# Shaping a nanobody against an Hpt domain

The target is an Hpt domain-containing protein from Gammaproteobacteria.

Target sequence: MSQSVDTDNLEMLKEVIGDDLIEILQAYLDTTPAIMMKIQSSLNMGDAASVQLNAHTLKGSSANIGATLLPDLSAQLESLAKAGDLSTQAESIYSSIIQEDRNVSLFLKTYIQQF

Starting nanobody, numbered sequentially along the chain: QVQLQESGGGLVQAGGSLRLSCAASGGKRRLYFMAWFRQAPGKAREFAAGINIIFRSIDYEDSVKGRFTISRDNAKNTMYLQMNSLKPEDTAVYYCAAVVMAGSGGELDPDDYDYWGKGTQVTVSS

Co-folded model of the target and the binder:
Amino acid sequence: MSQSVDTDNLEMLKEVIGDDLIEILQAYLDTTPAIMMKIQSSLNMGDAASVQLNAHTLKGSSANIGATLLPDLSAQLESLAKAGDLSTQAESIYSSIIQEDRNVSLFLKTYIQQF
Amino acid sequence: QVQLQESGGGLVQAGGSLRLSCAASGGKRRLYFMAWFRQAPGKAREFAAGINIIFRSIDYEDSVKGRFTISRDNAKNTMYLQMNSLKPEDTAVYYCAAVVMAGSGGELDPDDYDYWGKGTQVTVSS
């Protein structure tokens, strides 16, 4: 099993809210690319406040759907941005966020199809 | 359409407490996220506290963390904000806001909210 998403949490929610979970997961998939683009553009511009805001959002949204690594990576980027530190370490963490976002997105697309 | 009704505002001395309520009614879709925003005189409307109805996660703006507690009563479809250790800088109109669809990634941004109450005044005197 992939460690990118905790499926027990999703299965519990599915039992409670049924097919409404599909709409929620699809909304995550639909909105996350814009969050990722904003983080990238804000890093390029040195806009630490915007990096902090969007990393915070990604941390919360990915945690809600049961992602495991992505919230932790997002929290690290948020913390660096809060300190005004957009150096090589922030870029390295963002590279890991990109890869983990891909892992989570692929998992969710497959998960939705199995409804 | 969802209708939001705030109550519980008023005048209180610094160090005191107030409890705000936001009753939600109408609409057939599940509420996804509810939040309290506040607007001090001459300032922009700012996020104070929010609760995700589906995932039950809670978020606080840093200046209220530890002093404010958000909660929800599902049976009454009512969100509460318990405000303790109030300071003069907490003086603001407090607005209840809600999203009924799975939200964008910007729950802190007032532009992402579909429904708003009319607000309730909180005044903290020294």

All structures and binding effects here are computed, not measured in a laboratory.

## The CDR loops and the target's helices

The first mutant is L31I/A102G/G105L. The binder's Leu31, in CDR1, has no stable target contact. In CDR3, Ala102 grazes target Glu23, Ile24 and Ala27, and Gly105 grazes Thr31, Ile35 and Thr57. For this trio, the model expects binding to rise, and all three are kept. Leu105 now rests against target Ala27, Tyr28 and Ser61, and binder Met101 gains contact with Ile24. Leucine may cover surface that glycine left bare, though its effect is not isolated.

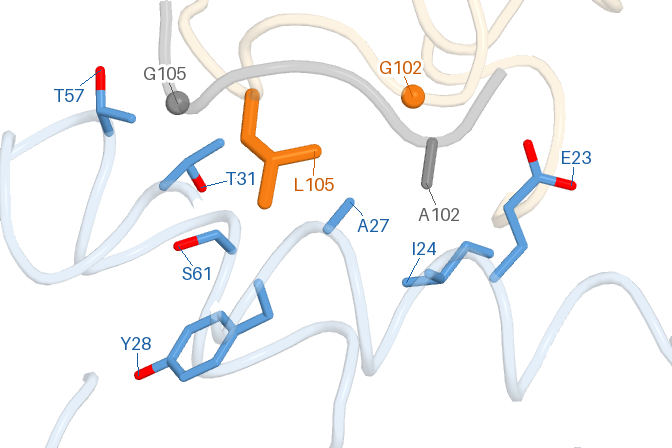
G105L and A102G near target Glu23, Ala27, Tyr28 and Ser61, with old side chains gray, new ones orange and target residues blue. The close-ups each come from a single predicted structure, whose polar contacts are dashed; only those that persist from model to model count as bonds in the text.

F55L/D59E/G106S changes CDR2's Phe55, which lies against target Leu13, Ile24 and Asn64, and Asp59, which hydrogen-bonds to His56. CDR3's Gly106 brushes target Thr57. The combination is predicted to be strongly unfavorable and is dropped. No reliable binding pose emerges; losing the aromatic ring is one possible cause.

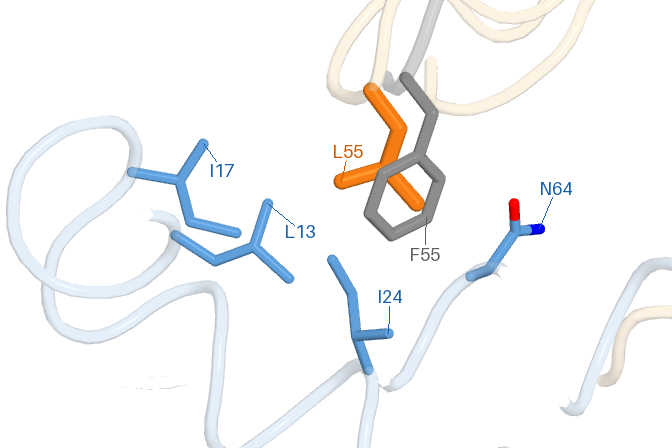
F55L beside target Leu13, Ile17, Ile24 and Asn64.

E107F replaces a CDR3 glutamate that just reaches target His56. It is expected to lower affinity sharply and is set aside. The model cannot place this binder with confidence, so contacts offer no explanation.

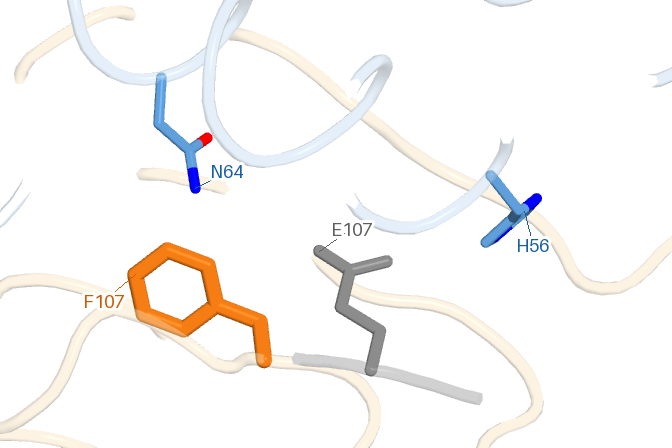
E107F near target His56 and Asn64.

Y32N/M101I/E107F combines that replacement with two others. CDR1's Tyr32 touches target Ile24 and hydrogen-bonds to Asn64, while CDR3's Met101 meets Asp20, Glu23 and Ile24. Here the model expects binding to rise greatly, making this the best design so far.

The pose shifts. Phe107 settles on target Gly60, Ile101 keeps methionine's partners, and Asn32 only skims Ile24. Binder Arg29 gains a salt bridge to target Asp20, and binder Arg30 reaches Ile17 and the backbone of Val16. Perhaps the changes at 32 and 101 permit a fit that accommodates Phe107.

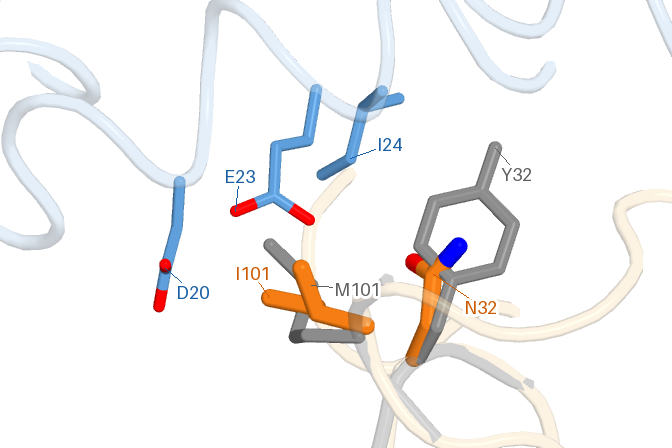
M101I and Y32N near target Asp20, Glu23 and Ile24, with the old binder laid onto the new pose.

I101V trims one carbon from the side chain facing target Asp20, Glu23 and Ile24. It is predicted to be favorable and is carried forward. Valine keeps all three partners, while binder Ile54 regains contact with target Ile17 and Phe55 loses Ile24. The smaller residue may let neighboring loops settle differently.

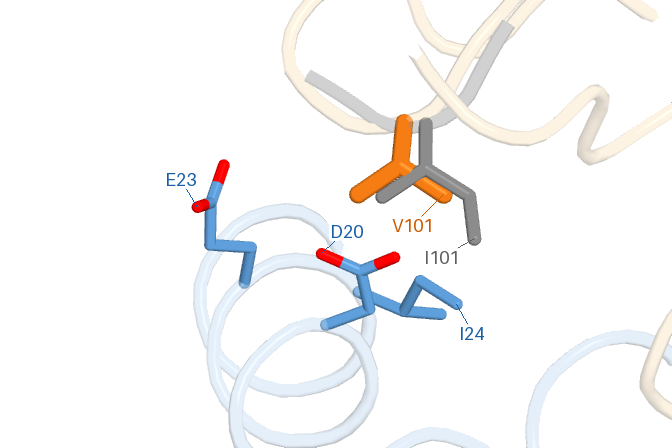
I101V against target Asp20, Glu23 and Ile24.

## In and around the CDR2 and CDR3 contacts

S57P/V101I/L108F restores isoleucine opposite that same patch. It also replaces CDR2's Ser57, which touches target Ala63 and hydrogen-bonds to Asn64, and CDR3's Leu108, which leans on His56. The mutant is expected to lower affinity greatly and is discarded. Pro57 makes no lasting contact, and although Phe108 still meets target His56, binder Asp59 loses its hydrogen bond there. The larger ring may disturb that site, but the three effects cannot be separated.

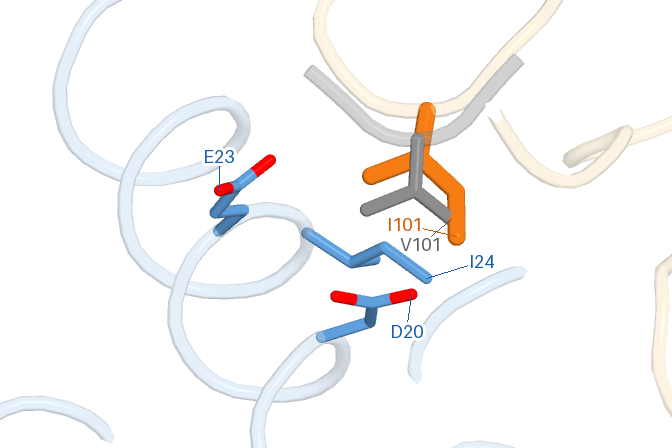
V101I beside target Asp20, Glu23 and Ile24.

R56G removes a CDR2 side chain with no consistent target contact. The model expects binding to fall, so Arg56 stays. Glycine makes no contact either, and binder Asp59 stops packing against target His56. Extra backbone flexibility may loosen the loop.

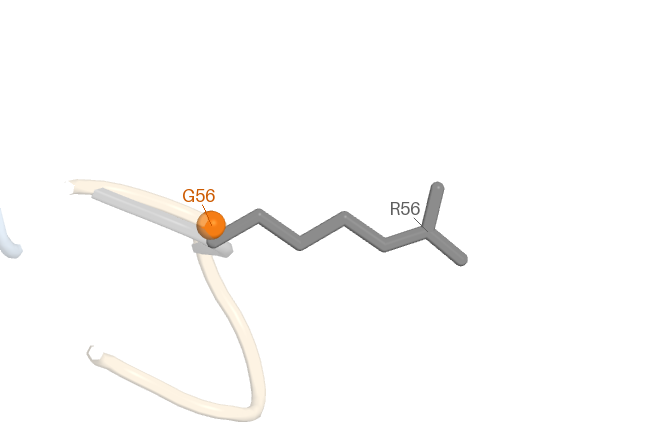
R56G, with no target residue close enough to draw.

V99T adds a hydroxyl at a CDR3 position that also lacks a steady partner on the target. It is computed to be unfavorable, and valine remains. Thr99 gains no contact, while binder Phe107 moves from target Gly60 to Ser61. The contacts do not explain the loss, though valine may help support the loop.

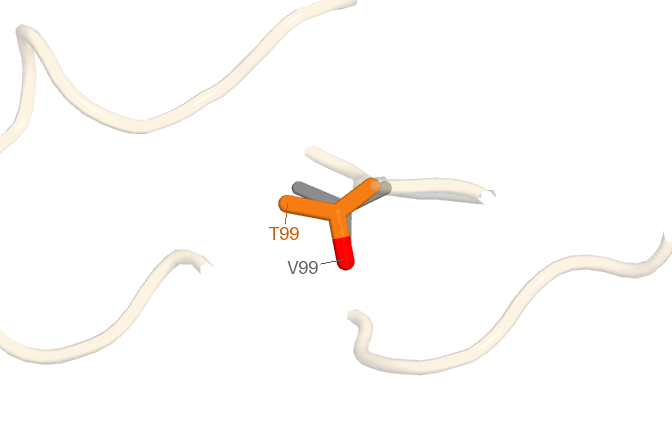
V99T, with no target residue within drawing range.

## Facing the target from Leu10 to Leu21

R30Y replaces the CDR1 arginine that lies along target Ile17 and forms a salt bridge with Asp20. It is expected to reduce affinity steeply and is not kept. No dependable pose is found. Tyrosine cannot supply a positive charge opposite Asp20, which is a plausible cause.

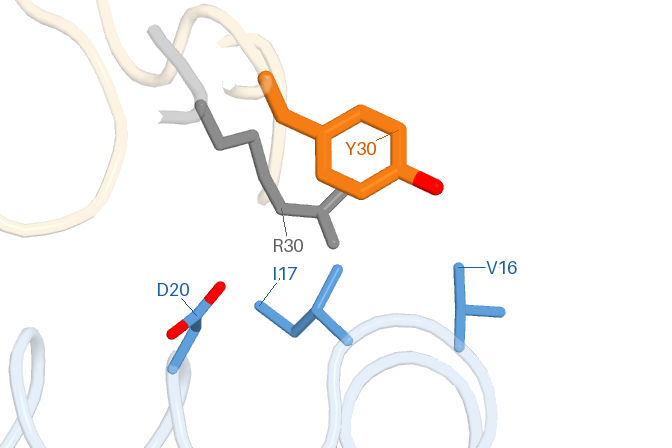
R30Y near target Val16, Ile17 and Asp20.

F55I changes the CDR2 ring that by now nestles among target Leu10, Leu13, Leu21, Asn64, Ile65 and Gly66. The model expects binding to fall a long way, so Phe55 stays. Again the pose is uncertain. A shorter aliphatic side chain probably cannot fill this largely hydrophobic site, which also fits the earlier mutant containing F55L.

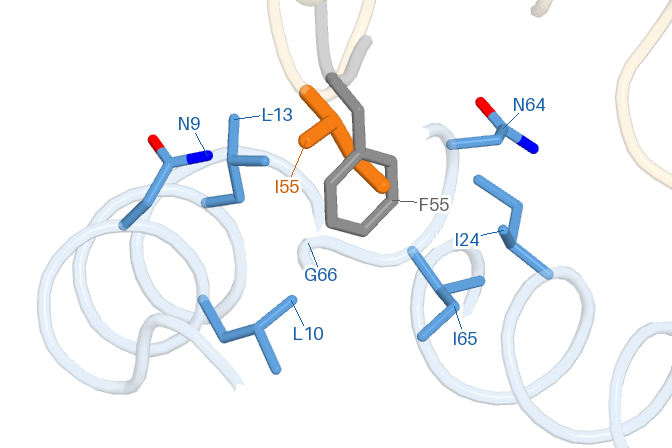
F55I among target Leu10, Leu13, Asn64, Ile65 and Gly66.

## Around target Asp20, Ile24 and Asn64

N32V/N52D/L105M alters all three loops. Binder Asn32 contacts target Ile24, Asn52 contacts Asn64, and Leu105 contacts Ala27 and Thr31. The set is predicted to be highly unfavorable and is dropped. Val32 keeps Ile24, Asp52 hydrogen-bonds to Asn64, and Met105 meets Ala27 and Tyr28. The cost may lie elsewhere: binder Arg29 loses its salt bridge to Asp20, and Phe55 loses Leu10 and Leu21.

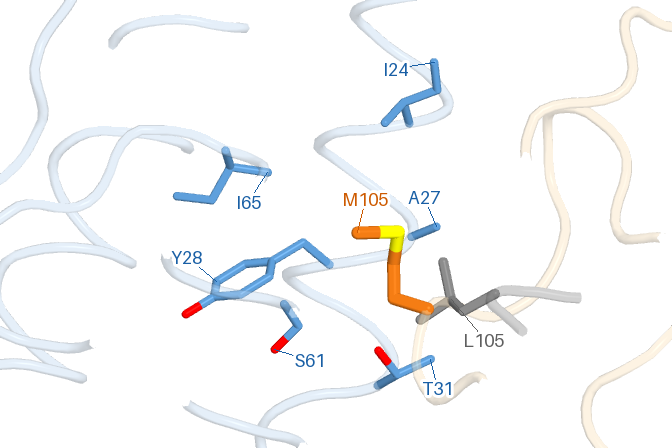
L105M beside target Ala27, Tyr28 and Thr31.

S57P/V99T/V101I changes the serine touching target Ala63 and Asn64, the noncontacting Val99, and the valine facing target Asp20, Glu23 and Ile24. It is expected to weaken affinity severely, leaving the best design so far unchanged. There is no trustworthy pose to inspect, but the single replacements already favored valine at both 99 and 101.

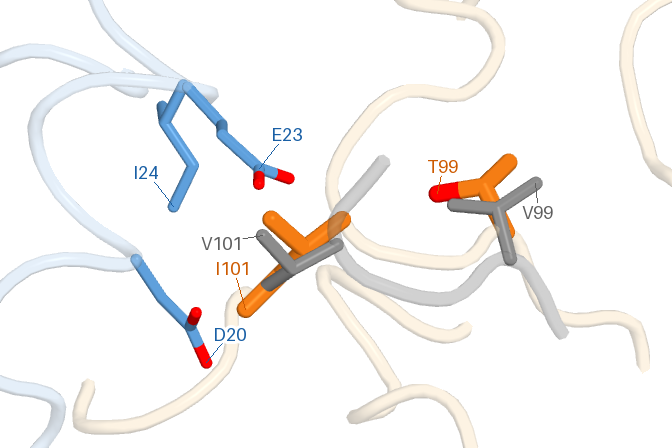
V101I and V99T, shown with target Asp20, Glu23 and Ile24.

V101I/S104P/L108F stays within CDR3, where Val101 faces the same patch, Ser104 has no regular partner and Leu108 touches target His56. The model expects binding to fall sharply, and none is kept. Ile101 and Phe108 retain their predecessors' partners, and Pro104 gains none. Binder Asn32, Ile54 and Ser57 lose contact with target Ile24, Ile17 and Ala63, respectively, suggesting that an altered CDR3 unsettles the other loops.

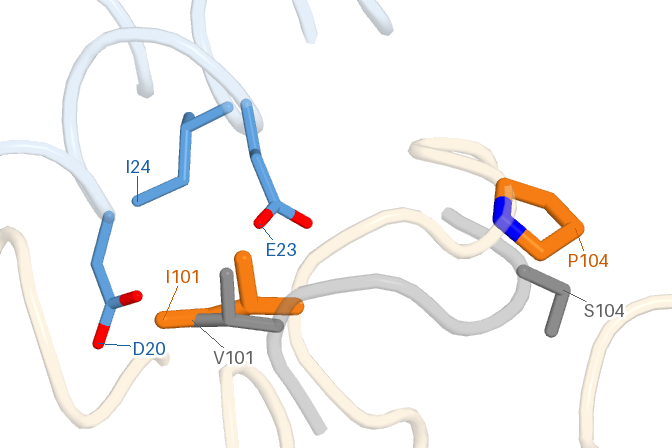
V101I and S104P, shown with target Asp20, Glu23 and Ile24.

F33I/S57P/V101I pairs the familiar replacements at 57 and 101 with one at CDR1's Phe33, which, like Ser57, touches target Asn64. It is predicted to be favorable and becomes the best design so far. Ile33 only grazes Asn64, Pro57 sits against Ala63 and Asn64, and binder Asn52 gains a hydrogen bond to Asn64. Both earlier mutants containing S57P/V101I fared poorly, so a smaller residue at 33 may make room for this arrangement, although each of those carried another replacement too.

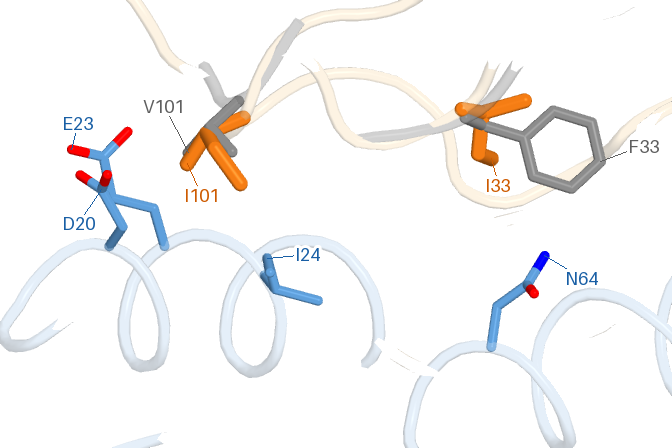
V101I and F33I with target Asp20, Glu23, Ile24 and Asn64.

R30F puts a nonpolar ring in place of the arginine contacting target Ile17 and Asp20. It is expected to lower affinity greatly and is discarded. Phe30 still touches Ile17, but the salt bridge disappears. Together with R30Y, this suggests that packing cannot substitute for the charge.

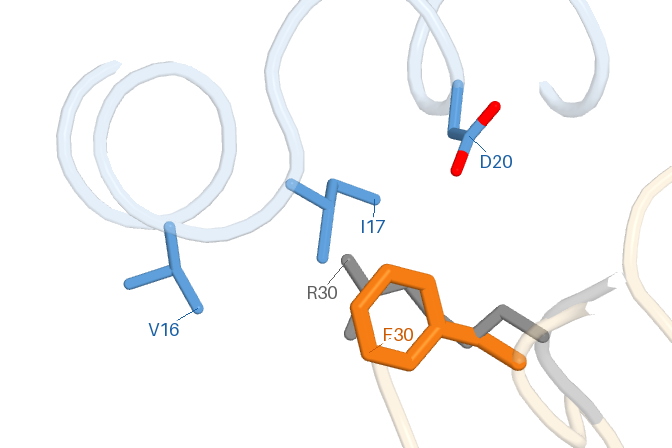
R30F near target Val16, Ile17 and Asp20.

## The whole interface

The best design overall carries L31I/Y32N/F33I/S57P/M101I/A102G/G105L/E107F. It has a confidently modelled interface and is predicted to bind far better than the starting nanobody.

Final sequence: QVQLQESGGGLVQAGGSLRLSCAASGGKRRINIMAWFRQAPGKAREFAAGINIIFRPIDYEDSVKGRFTISRDNAKNTMYLQMNSLKPEDTAVYYCAAVVIGGSLGFLDPDDYDYWGKGTQVTVSS

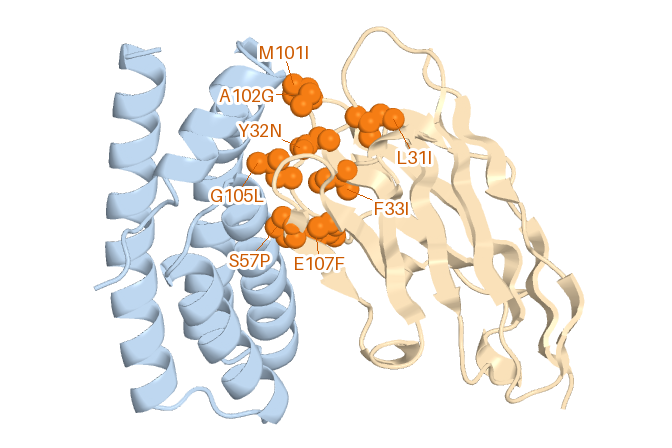
The final complex, with the target pale blue, the binder pale orange and side chains that differ from the start as orange spheres.

The predictions favor a binder with an aromatic Phe55 among the target's Leu10, Leu13, Leu21 and Ile65, supported by hydrophobic Ile54. They also favor positive charge facing the acidic helix, with binder Arg30 pairing with Asp20 and Arg29 with Glu23. Position 101 suits a branched hydrophobic residue, with valine ahead of isoleucine when compared alone.

Binder Asn52, Pro57, Leu105 and Phe107 gather around target Asn64, although the proline and phenylalanine are favored only in particular combinations. Binder Asp59 and Leu108 meet target His56, and framework Asp62 pairs with target Lys82; none of these three was tested alone.

The predictions argue against aromatic replacements for Arg30, smaller aliphatic residues at 55, and glycine at 56 or threonine at 99, even though those last two positions make no steady contact with the target.